Substitutions in an antibody Fv designed against a Bacillota acylphosphatase

The target was an acylphosphatase from Bacillota: MIRKHIRFYGWVQGVGFRWRARHAADLVGAVGWVRNESDGSVSMEIQGTEEEIDRVILMIEQGSYVRIESMDVRTVPTEPDEHGFRIR

The starting Fv was: VH: QVQLVQSGAEVKKPGASVKVSCKAFGYNIIRTYIHWVRQAPGQGLEWVGWIIMRNGKTNYAQKFQGRVTMTRDTSISTAYMELSRLRSDDTAVYYCARKRFTSDGLDIWGQGTMVTVSS VL: DIQMTQSPSSVSASVGDRVTIACRASESIRYSLNWYQQRPGKAPQLLIYAASYLQSGVPSRFSGSGSGTDFTLTINSLQPEDFATYYCQQNLNLPLTFGGGTKLEIK

Folding the sequences together gives this model.
Amino acid sequence: MIRKHIRFYGWVQGVGFRWRARHAADLVGAVGWVRNESDGSVSMEIQGTEEEIDRVILMIEQGSYVRIESMDVRTVPTEPDEHGFRIR
Amino acid sequence: QVQLVQSGAEVKKPGASVKVSCKAFGYNIIRTYIHWVRQAPGQGLEWVGWIIMRNGKTNYAQKFQGRVTMTRDTSISTAYMELSRLRSDDTAVYYCARKRFTSDGLDIWGQGTMVTVSS
Amino acid sequence: DIQMTQSPSSVSASVGDRVTIACRASESIRYSLNWYQQRPGKAPQLLIYAASYLQSGVPSRFSGSGSGTDFTLTINSLQPEDFATYYCQQNLNLPLTFGGGTKLEIK
């Protein structure tokens, strides 16, 4: 079980990113949140196994208009009492 | 199998340039960075810079700014590092290493390329 | 730049021993600390990421701990293949920086 703070850069706003993130996270059972940032990037915190987190990111990128150009990933402390995945 | 394979050893004179290649096998290189890290004989590891394989954007350590150029050719899954105006203290093994977009560490390393700079 | 300091610079130990290697950052890097193993004549290999997570395929006798500025790599019950040089590396800020290394030698 690991928690990652991820900043996504590229064509990530206005392309269904946050909805896809919530759907994918719910499907694999990962918890956390996703949020648009004022600079056009998307921030996400996601908690699950490494494999579950990788699957969520791959599923997000299946969106026809989504293009992740780069990611800034940092591992952060887990939140044991968090449940569900929220769009913020 | 997943691996990075680098070009062979090089011997250069001061003032010359060297270009090292790093070819990826067994994985999709697009969603990765390629980092370059060097190690002088008997010394520790020194970060040179990285390239984002998807878009070619780079970041270089200040020490190498103006002398290093990192490029890629995604059609052949290959990254390159070129170091110009070589000096004797550039003698080192140069490694390429992968960082996946989703990871914290450099999880696959090439075998290294020895670059010797001698007059 | 964030400076990484390892201690000791070398350690002699026997097969079966428990060894602890320290790494200190010049400022808080939170959990953004990786450990690499480099066997003689070989490329480094990722051992631990994010201070305490084992890379896939790494034996459970390796463990990492710490946060902020002080970090530890522990090897329980040393095996012959563990005699190598170990590097810590921060990935909070660019440029990425490594510790000076700790050489683990057979006693």
């Amino acid at each position: 079980m690991i928690r990652k703070h991820i900043r996504f850069y590229g064509w990530v706003q206005g392309v269904g990113f946050r909805w896809r993130a919530r759907h994918a996270a719910d499907l694999v059972g990962a918890v956390g949140w996703v949020r648009n940032e004022s600079d056009g990037s998307v921030s996400m915190e996601i908690q699950g196994t490494e494999e579950e987190i990788d699957r969520v990111i791959l599923m997000i990128e299946q969106g026809s208009y989504v293009r992740i150009e780069s990611m800034d990933v940092r591992t952060v402390p887990t939140e044991p009492d968090e449940h569900g995945f929220r769009i913020r | 199998q997943v691996q990075l394979v680098q070009s062979g050893a090089e011997v250069k004179k001061p003032g010359a340039s060297v270009k090292v290649s790093c070819k990826a096998f067994g994985y999709n290189i697009i969603r990765t960075y390629i980092h370059w890290v060097r190690q002088a004989p008997g010394q520790g590891l020194e970060w040179v810079g990285w390239i984002i394989m998807r878009n070619g954007k780079t970041n270089y350590a200040q020490k190498f700014q103006g002398r290093v150029t990192m490029t890629r050719d995604t059609s052949i899954s290959t990254a390159y590092m070129e170091l110009s105006r070589l000096r004797s203290d550039d003698t080192a093994v140069y490694y390429c290493a992968r960082k996946r977009f989703t990871s914290d560490g450099l999880d696959i390393w090439g075998q290294g390329t020895m670059v010797t700079v001698s007059s | 730049d964030i400076q990484m300091t390892q201690s000791p610079s070398s350690v002699s130990a026997s097969v079966g021993d428990r060894v602890t290697i320290a790494c200190r950052a010049s400022e808080s890097i939170r959990y953004s600390l990786n450990w690499y193993q480099q066997r003689p004549g070989k490329a480094p290999q990722l051992l631990i990421y994010a201070a305490s997570y084992l890379q896939s395929g790494v034996p459970s006798r390796f463990s990492g701990s710490g946060s902020g500025t002080d970090f530890t790599l522990t090897i329980n019950s040393l095996q012959p293949e563990d005699f190598a040089t170990y590097y810590c590396q921060q990935n909070l800020n660019l440029p990425l920086t490594f510790g000076g290394g700790t050489k683990l030698e057979i006693k």

Numbering runs sequentially along each chain. Antibody residues carry a VH or VL label, and unlabelled residues belong to the target. The structures were computed, and every change in binding described here is a prediction rather than a measurement.

The site combined an acidic helix face (Glu50, Asp54, Glu61) with strand residues Ile2, Lys4 and Ile68 to Thr75. Initially, VH Arg31 and VH Arg54 paired with Glu61, and VH Arg100 with Asp54. CDR-H3 also lay against the strands, while VL tyrosines met Ile2, Glu50 and Pro77.

Grafting VH Phe101Lys and VH Asp104Ile onto the starting design greatly loosened its predicted grip. The phenylalanine had rested on Glu69, Ser70 and Met71, and the aspartate had hydrogen-bonded to the side chain and backbone of Thr75. The candidate could not be placed reliably. Losing either the aromatic surface or the hydrogen bonds could have been responsible.

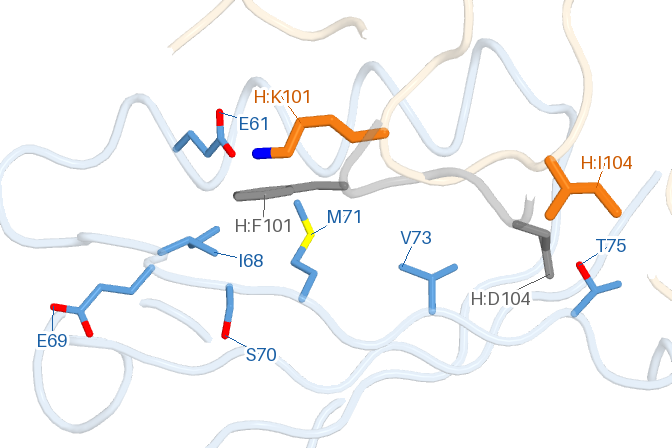
VH Phe101Lys and VH Asp104Ile near Glu69, Met71 and Thr75, with old side chains gray, new ones orange and target residues blue. Dashes in these pictures mark polar contacts in a single prediction; a bond that most other predictions lack is treated as absent in the text.

Here's what VH Arg31Ala with VH Phe101Thr did to this binder: it sharply lowered predicted affinity. Alanine cannot replace arginine's salt bridge to Glu61, and threonine offers the strand much less surface than a phenyl ring. No dependable complex emerged, so neither substitution could be singled out.

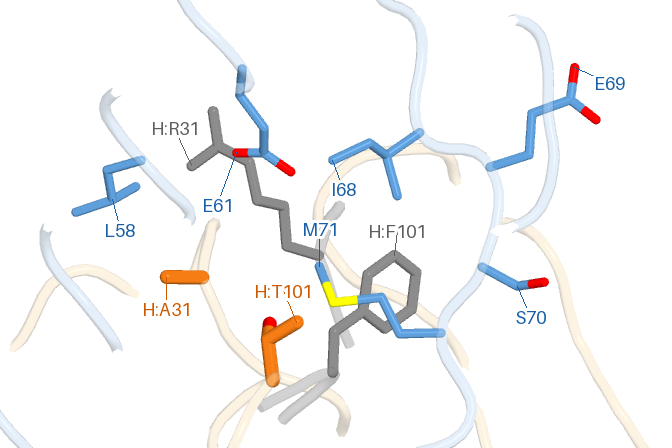
VH Arg31Ala and VH Phe101Thr with Glu61, Glu69, Ser70 and Met71.

The computed effect of VH Arg31Tyr with VH Arg54Lys, judged against the running best, was a large reduction in binding. Both arginines had paired with Glu61, and VH Arg54 had also bonded to the Ile68 backbone. The new arrangement was uncertain, but tyrosine lacks the charge, and lysine is probably less able to hold two partners at once.

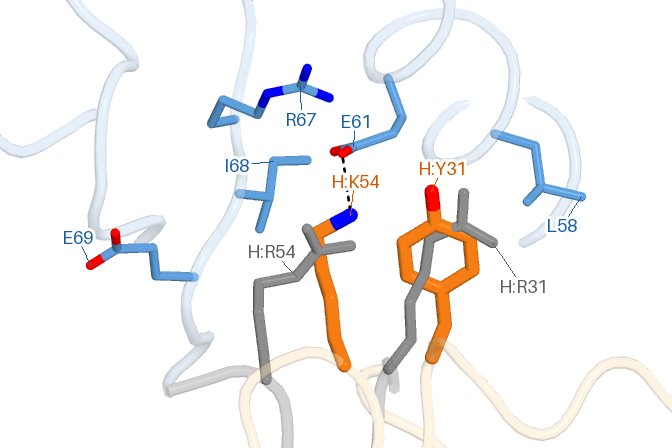
VH Arg31Tyr and VH Arg54Lys with Glu61, Arg67 and Ile68.

VL Tyr31Gly plus VL Tyr53Gly: a far worse predicted binder. The rings had covered Pro77 and Ile2, respectively. There was no trustworthy model of the new contacts, though glycine would remove that packing and might make both loops floppier.

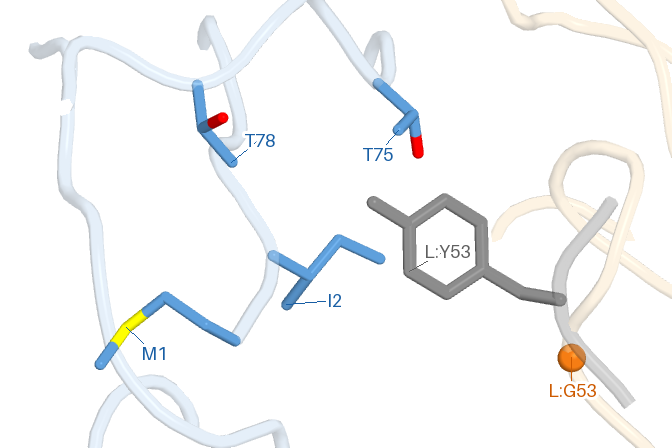
VL Tyr53Gly beside Met1, Ile2 and Thr75.

According to the prediction, the VH Ser103Arg candidate bound better than the running best, and it was carried forward. Serine had only grazed Val73, whereas arginine lay against Glu50 and formed salt bridges with both Glu50 and Asp54. VL Tyr53 also gained a bond to the Met1 backbone. These gains apparently outweighed the nearby positive charge of Lys4 and two losses: the VH Arg100 bridge to Asp54 and the VH Asp104 bond to the Thr75 backbone.

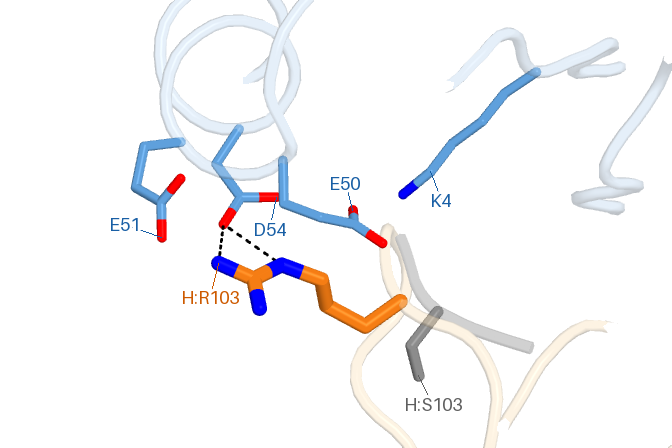
VH Ser103Arg with Lys4, Glu50 and Asp54.

Adding VH Asn55Arg and VH Arg103Tyr to the new running best weakened its modelled grip severely. The asparagine had hydrogen-bonded to Glu69, and the outgoing arginine had bridged the two helix acids. With no reliable placement, what the replacements touched was unknown.

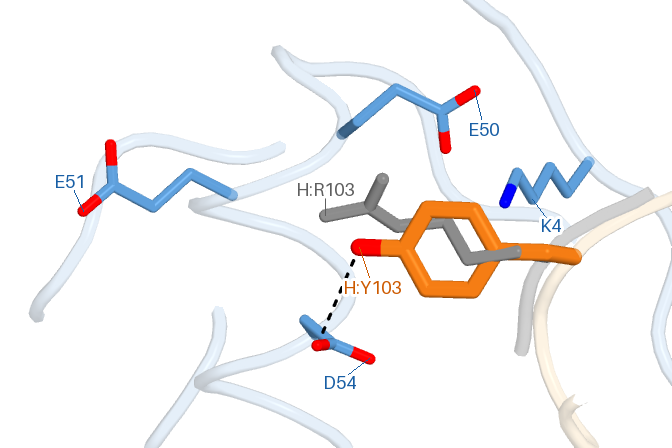
VH Arg103Tyr with Lys4, Glu50 and Asp54.

Pairing VH Thr102Ser with VH Arg103Tyr kept predicted affinity about the same, and neither was retained. Serine preserved the backbone bond to Lys4 but lost threonine's bond to Asp54 and its packing against Ile57 and Met71. Tyrosine lay on Glu50 and Asp54 and hydrogen-bonded to the latter, seemingly a fair substitute for the salt bridges. That made VH Asn55Arg the likelier cause of the previous drop.

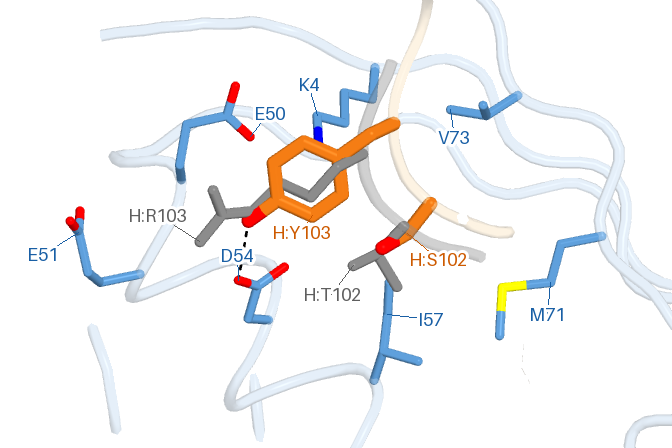
VH Thr102Ser and VH Arg103Tyr with Glu50, Asp54, Ile57 and Met71.

The predicted effect of VH Tyr33Arg on binding was roughly neutral, so the running best stood. A hydrogen bond to the Met71 backbone gave way to a salt bridge with Asp72, apparently an even trade.

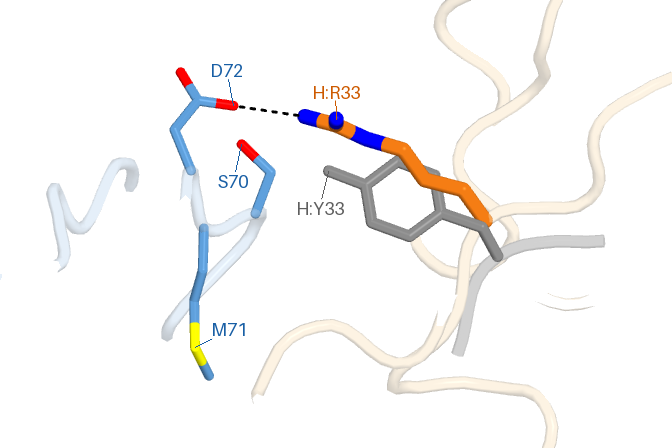
VH Tyr33Arg beside Ser70, Met71 and Asp72.

VH Thr102Ser plus VL Leu92Tyr: no real change in computed binding, and neither was kept. This time serine bonded to both Lys4 and Asp54, though it again lost Ile57 and Met71, suggesting that threonine's methyl group mattered little. Tyrosine reproduced leucine's packing and backbone bond with Arg74.

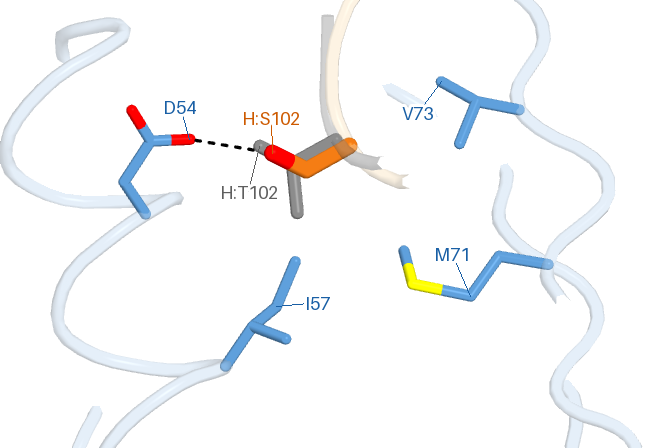
VH Thr102Ser with Asp54, Ile57 and Met71.

The VL Leu92Ile candidate was predicted to bind much like the running best, which stayed. Isoleucine only brushed Arg74 and lacked the backbone bond, so that contact was probably worth little.

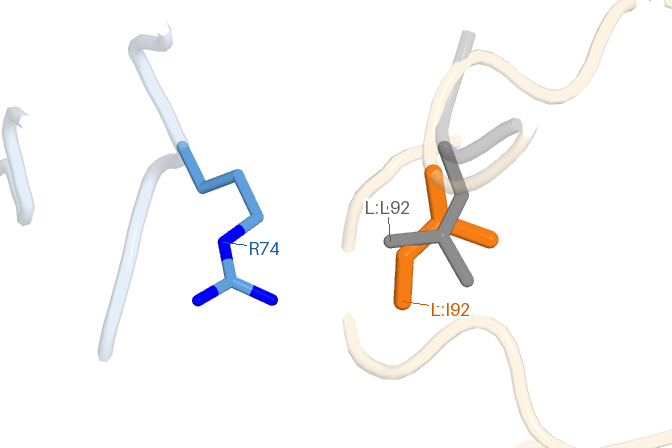
VL Leu92Ile beside Arg74.

Grafting VH Tyr33Arg and VH Asp104Glu onto the running best improved its predicted grip, and both were carried forward. The arginine again paired with Asp72. Glutamate, one methylene longer than aspartate, kept the Thr75 side-chain bond, regained the backbone bond and leaned on Arg74, while VL Tyr49 lost its packing against Glu50. Since VH Tyr33Arg alone had been neutral, the gain probably came from glutamate's reach, alone or in concert with the arginine.

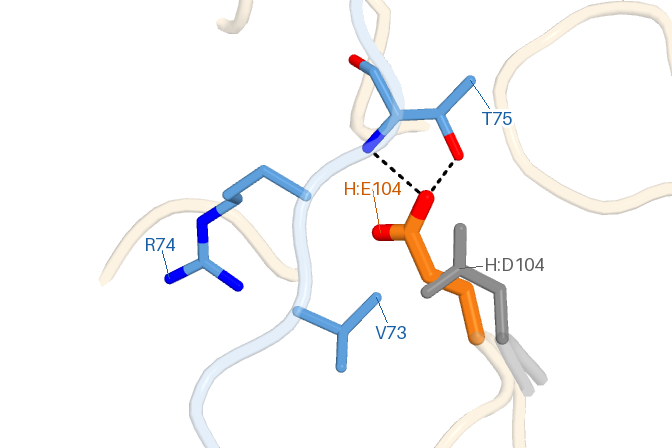
VH Asp104Glu with Val73, Arg74 and Thr75.

Here's what VL Ser32Gly did: it left expected affinity essentially unchanged, and was not kept. Serine had scarcely reached Arg74 and glycine made no lasting contact, so there seemed little to lose.

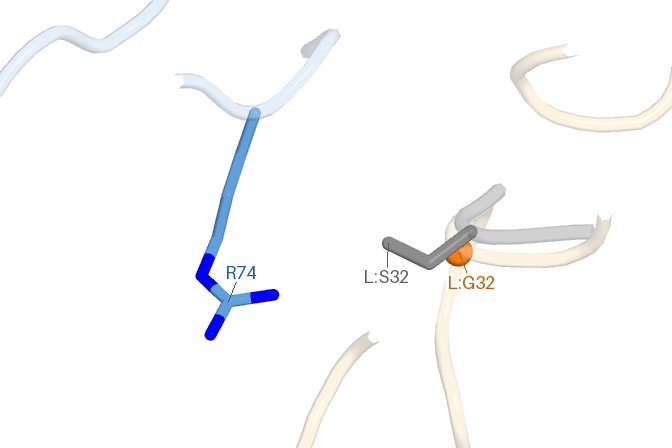
VL Ser32Gly near Arg74.

Judged against the running best, VH Ile29Asp with VL Leu92Pro brought an improvement in predicted binding, and both were retained. VH position 29 had no persistent target contact before or after, and proline gave up what was by then a marginal touch on Arg74. Elsewhere, VH Asn55 recovered its bond to Glu69, while VH Arg54 stopped resting on that residue. The contacts did not clearly explain the gain; altered loop shape was one possibility.

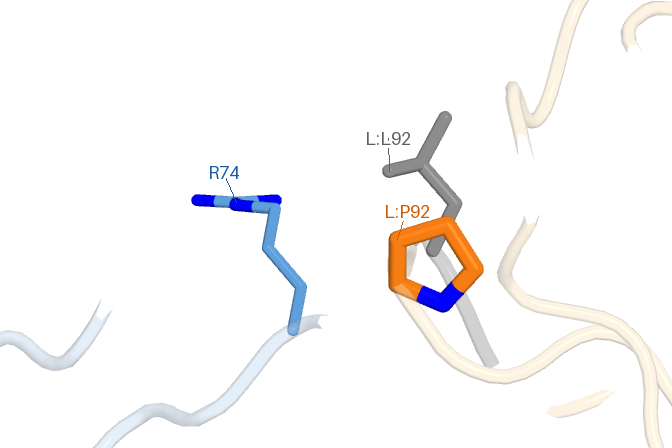
VL Leu92Pro near Arg74.

VL Arg30Asp plus VL Tyr31Glu: a far worse binder in the prediction. Aspartate turned a like-charge approach to Arg74 into a salt bridge and touched Val76. Glutamate kept tyrosine's contact with Pro77 and added a backbone-to-backbone bond with Thr75. Across the interface, VH Phe101 shifted from Glu69 to Ile68, and the VH Asn55 bond moved to the Glu69 backbone. These contacts did not account for so large a drop, although losing the ring or adding two acids may have been costly.

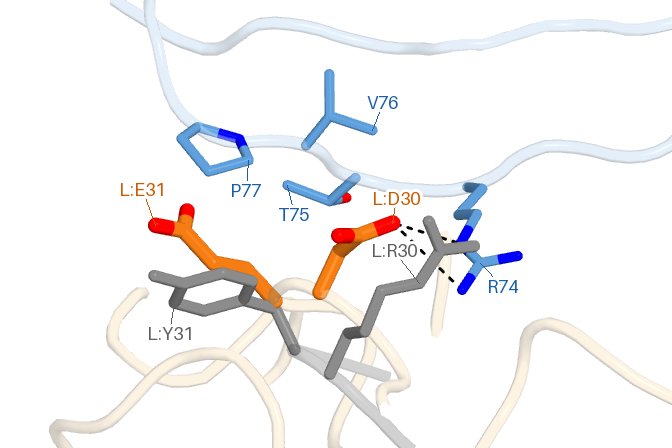
VL Arg30Asp and VL Tyr31Glu with Arg74, Thr75, Val76 and Pro77.

According to the prediction, the candidate with VH Ile52Val and VH Arg103Lys bound worse than the running best. Valine settled against Ser70, which isoleucine had only skimmed. Lysine kept both salt bridges but no longer lay against Glu50, as arginine and tyrosine had. A broad, flat side chain may therefore matter there, although the valine could not be excluded as the cause.

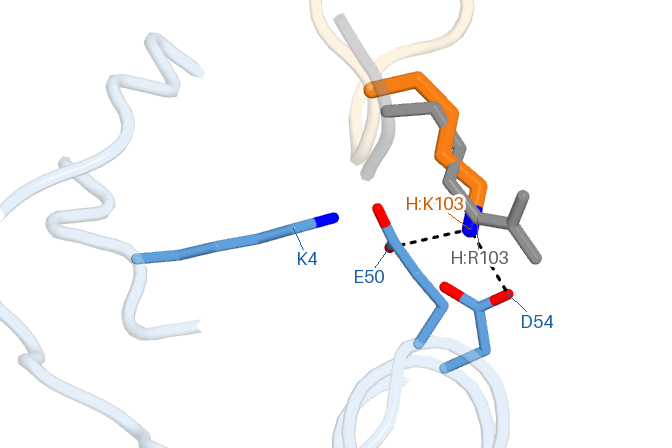
VH Arg103Lys with Lys4, Glu50 and Asp54.

The best design overall carried VH Ile29Asp, VH Tyr33Arg, VH Ser103Arg, VH Asp104Glu and VL Leu92Pro. Its interface was modelled with confidence, and it was predicted to bind far better than the start.

Its sequence was: VH: QVQLVQSGAEVKKPGASVKVSCKAFGYNDIRTRIHWVRQAPGQGLEWVGWIIMRNGKTNYAQKFQGRVTMTRDTSISTAYMELSRLRSDDTAVYYCARKRFTREGLDIWGQGTMVTVSS VL: DIQMTQSPSSVSASVGDRVTIACRASESIRYSLNWYQQRPGKAPQLLIYAASYLQSGVPSRFSGSGSGTDFTLTINSLQPEDFATYYCQQNPNLPLTFGGGTKLEIK

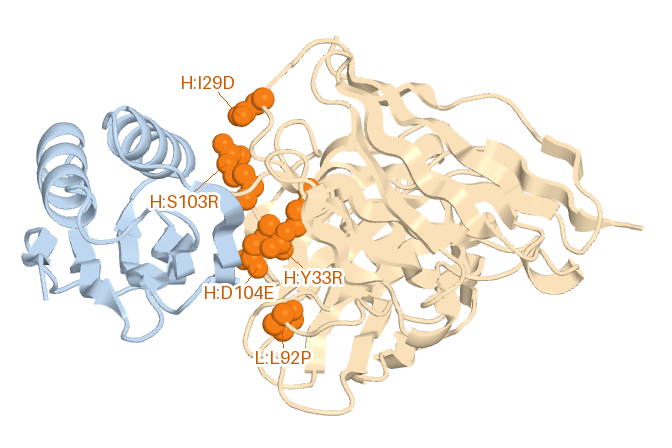
The final complex, with the target pale blue, the binder pale orange and side chains that differ from the start as orange spheres.

Against this target, the predictions favored arginines facing the acidic helix: VH Arg103 at Glu50 and Asp54, and VH Arg31 and VH Arg54 at Glu61. Along the strand they favored an aromatic ring at VH 101, glutamate at VH 104 to reach Thr75, and probably a small hydrogen-bonding residue at VH 55 for Glu69. They also favored keeping VL Tyr31 and VL Tyr53 over Pro77 and Ile2. Most of these preferences were inferred from paired substitutions.

There was more freedom at VH 33 (tyrosine or arginine), VH 102 (threonine or serine), VL 32 and VL 92. The predictions argued against stripping the packing rings, treating lysine as equivalent to arginine, or assuming that a new salt bridge would by itself improve binding.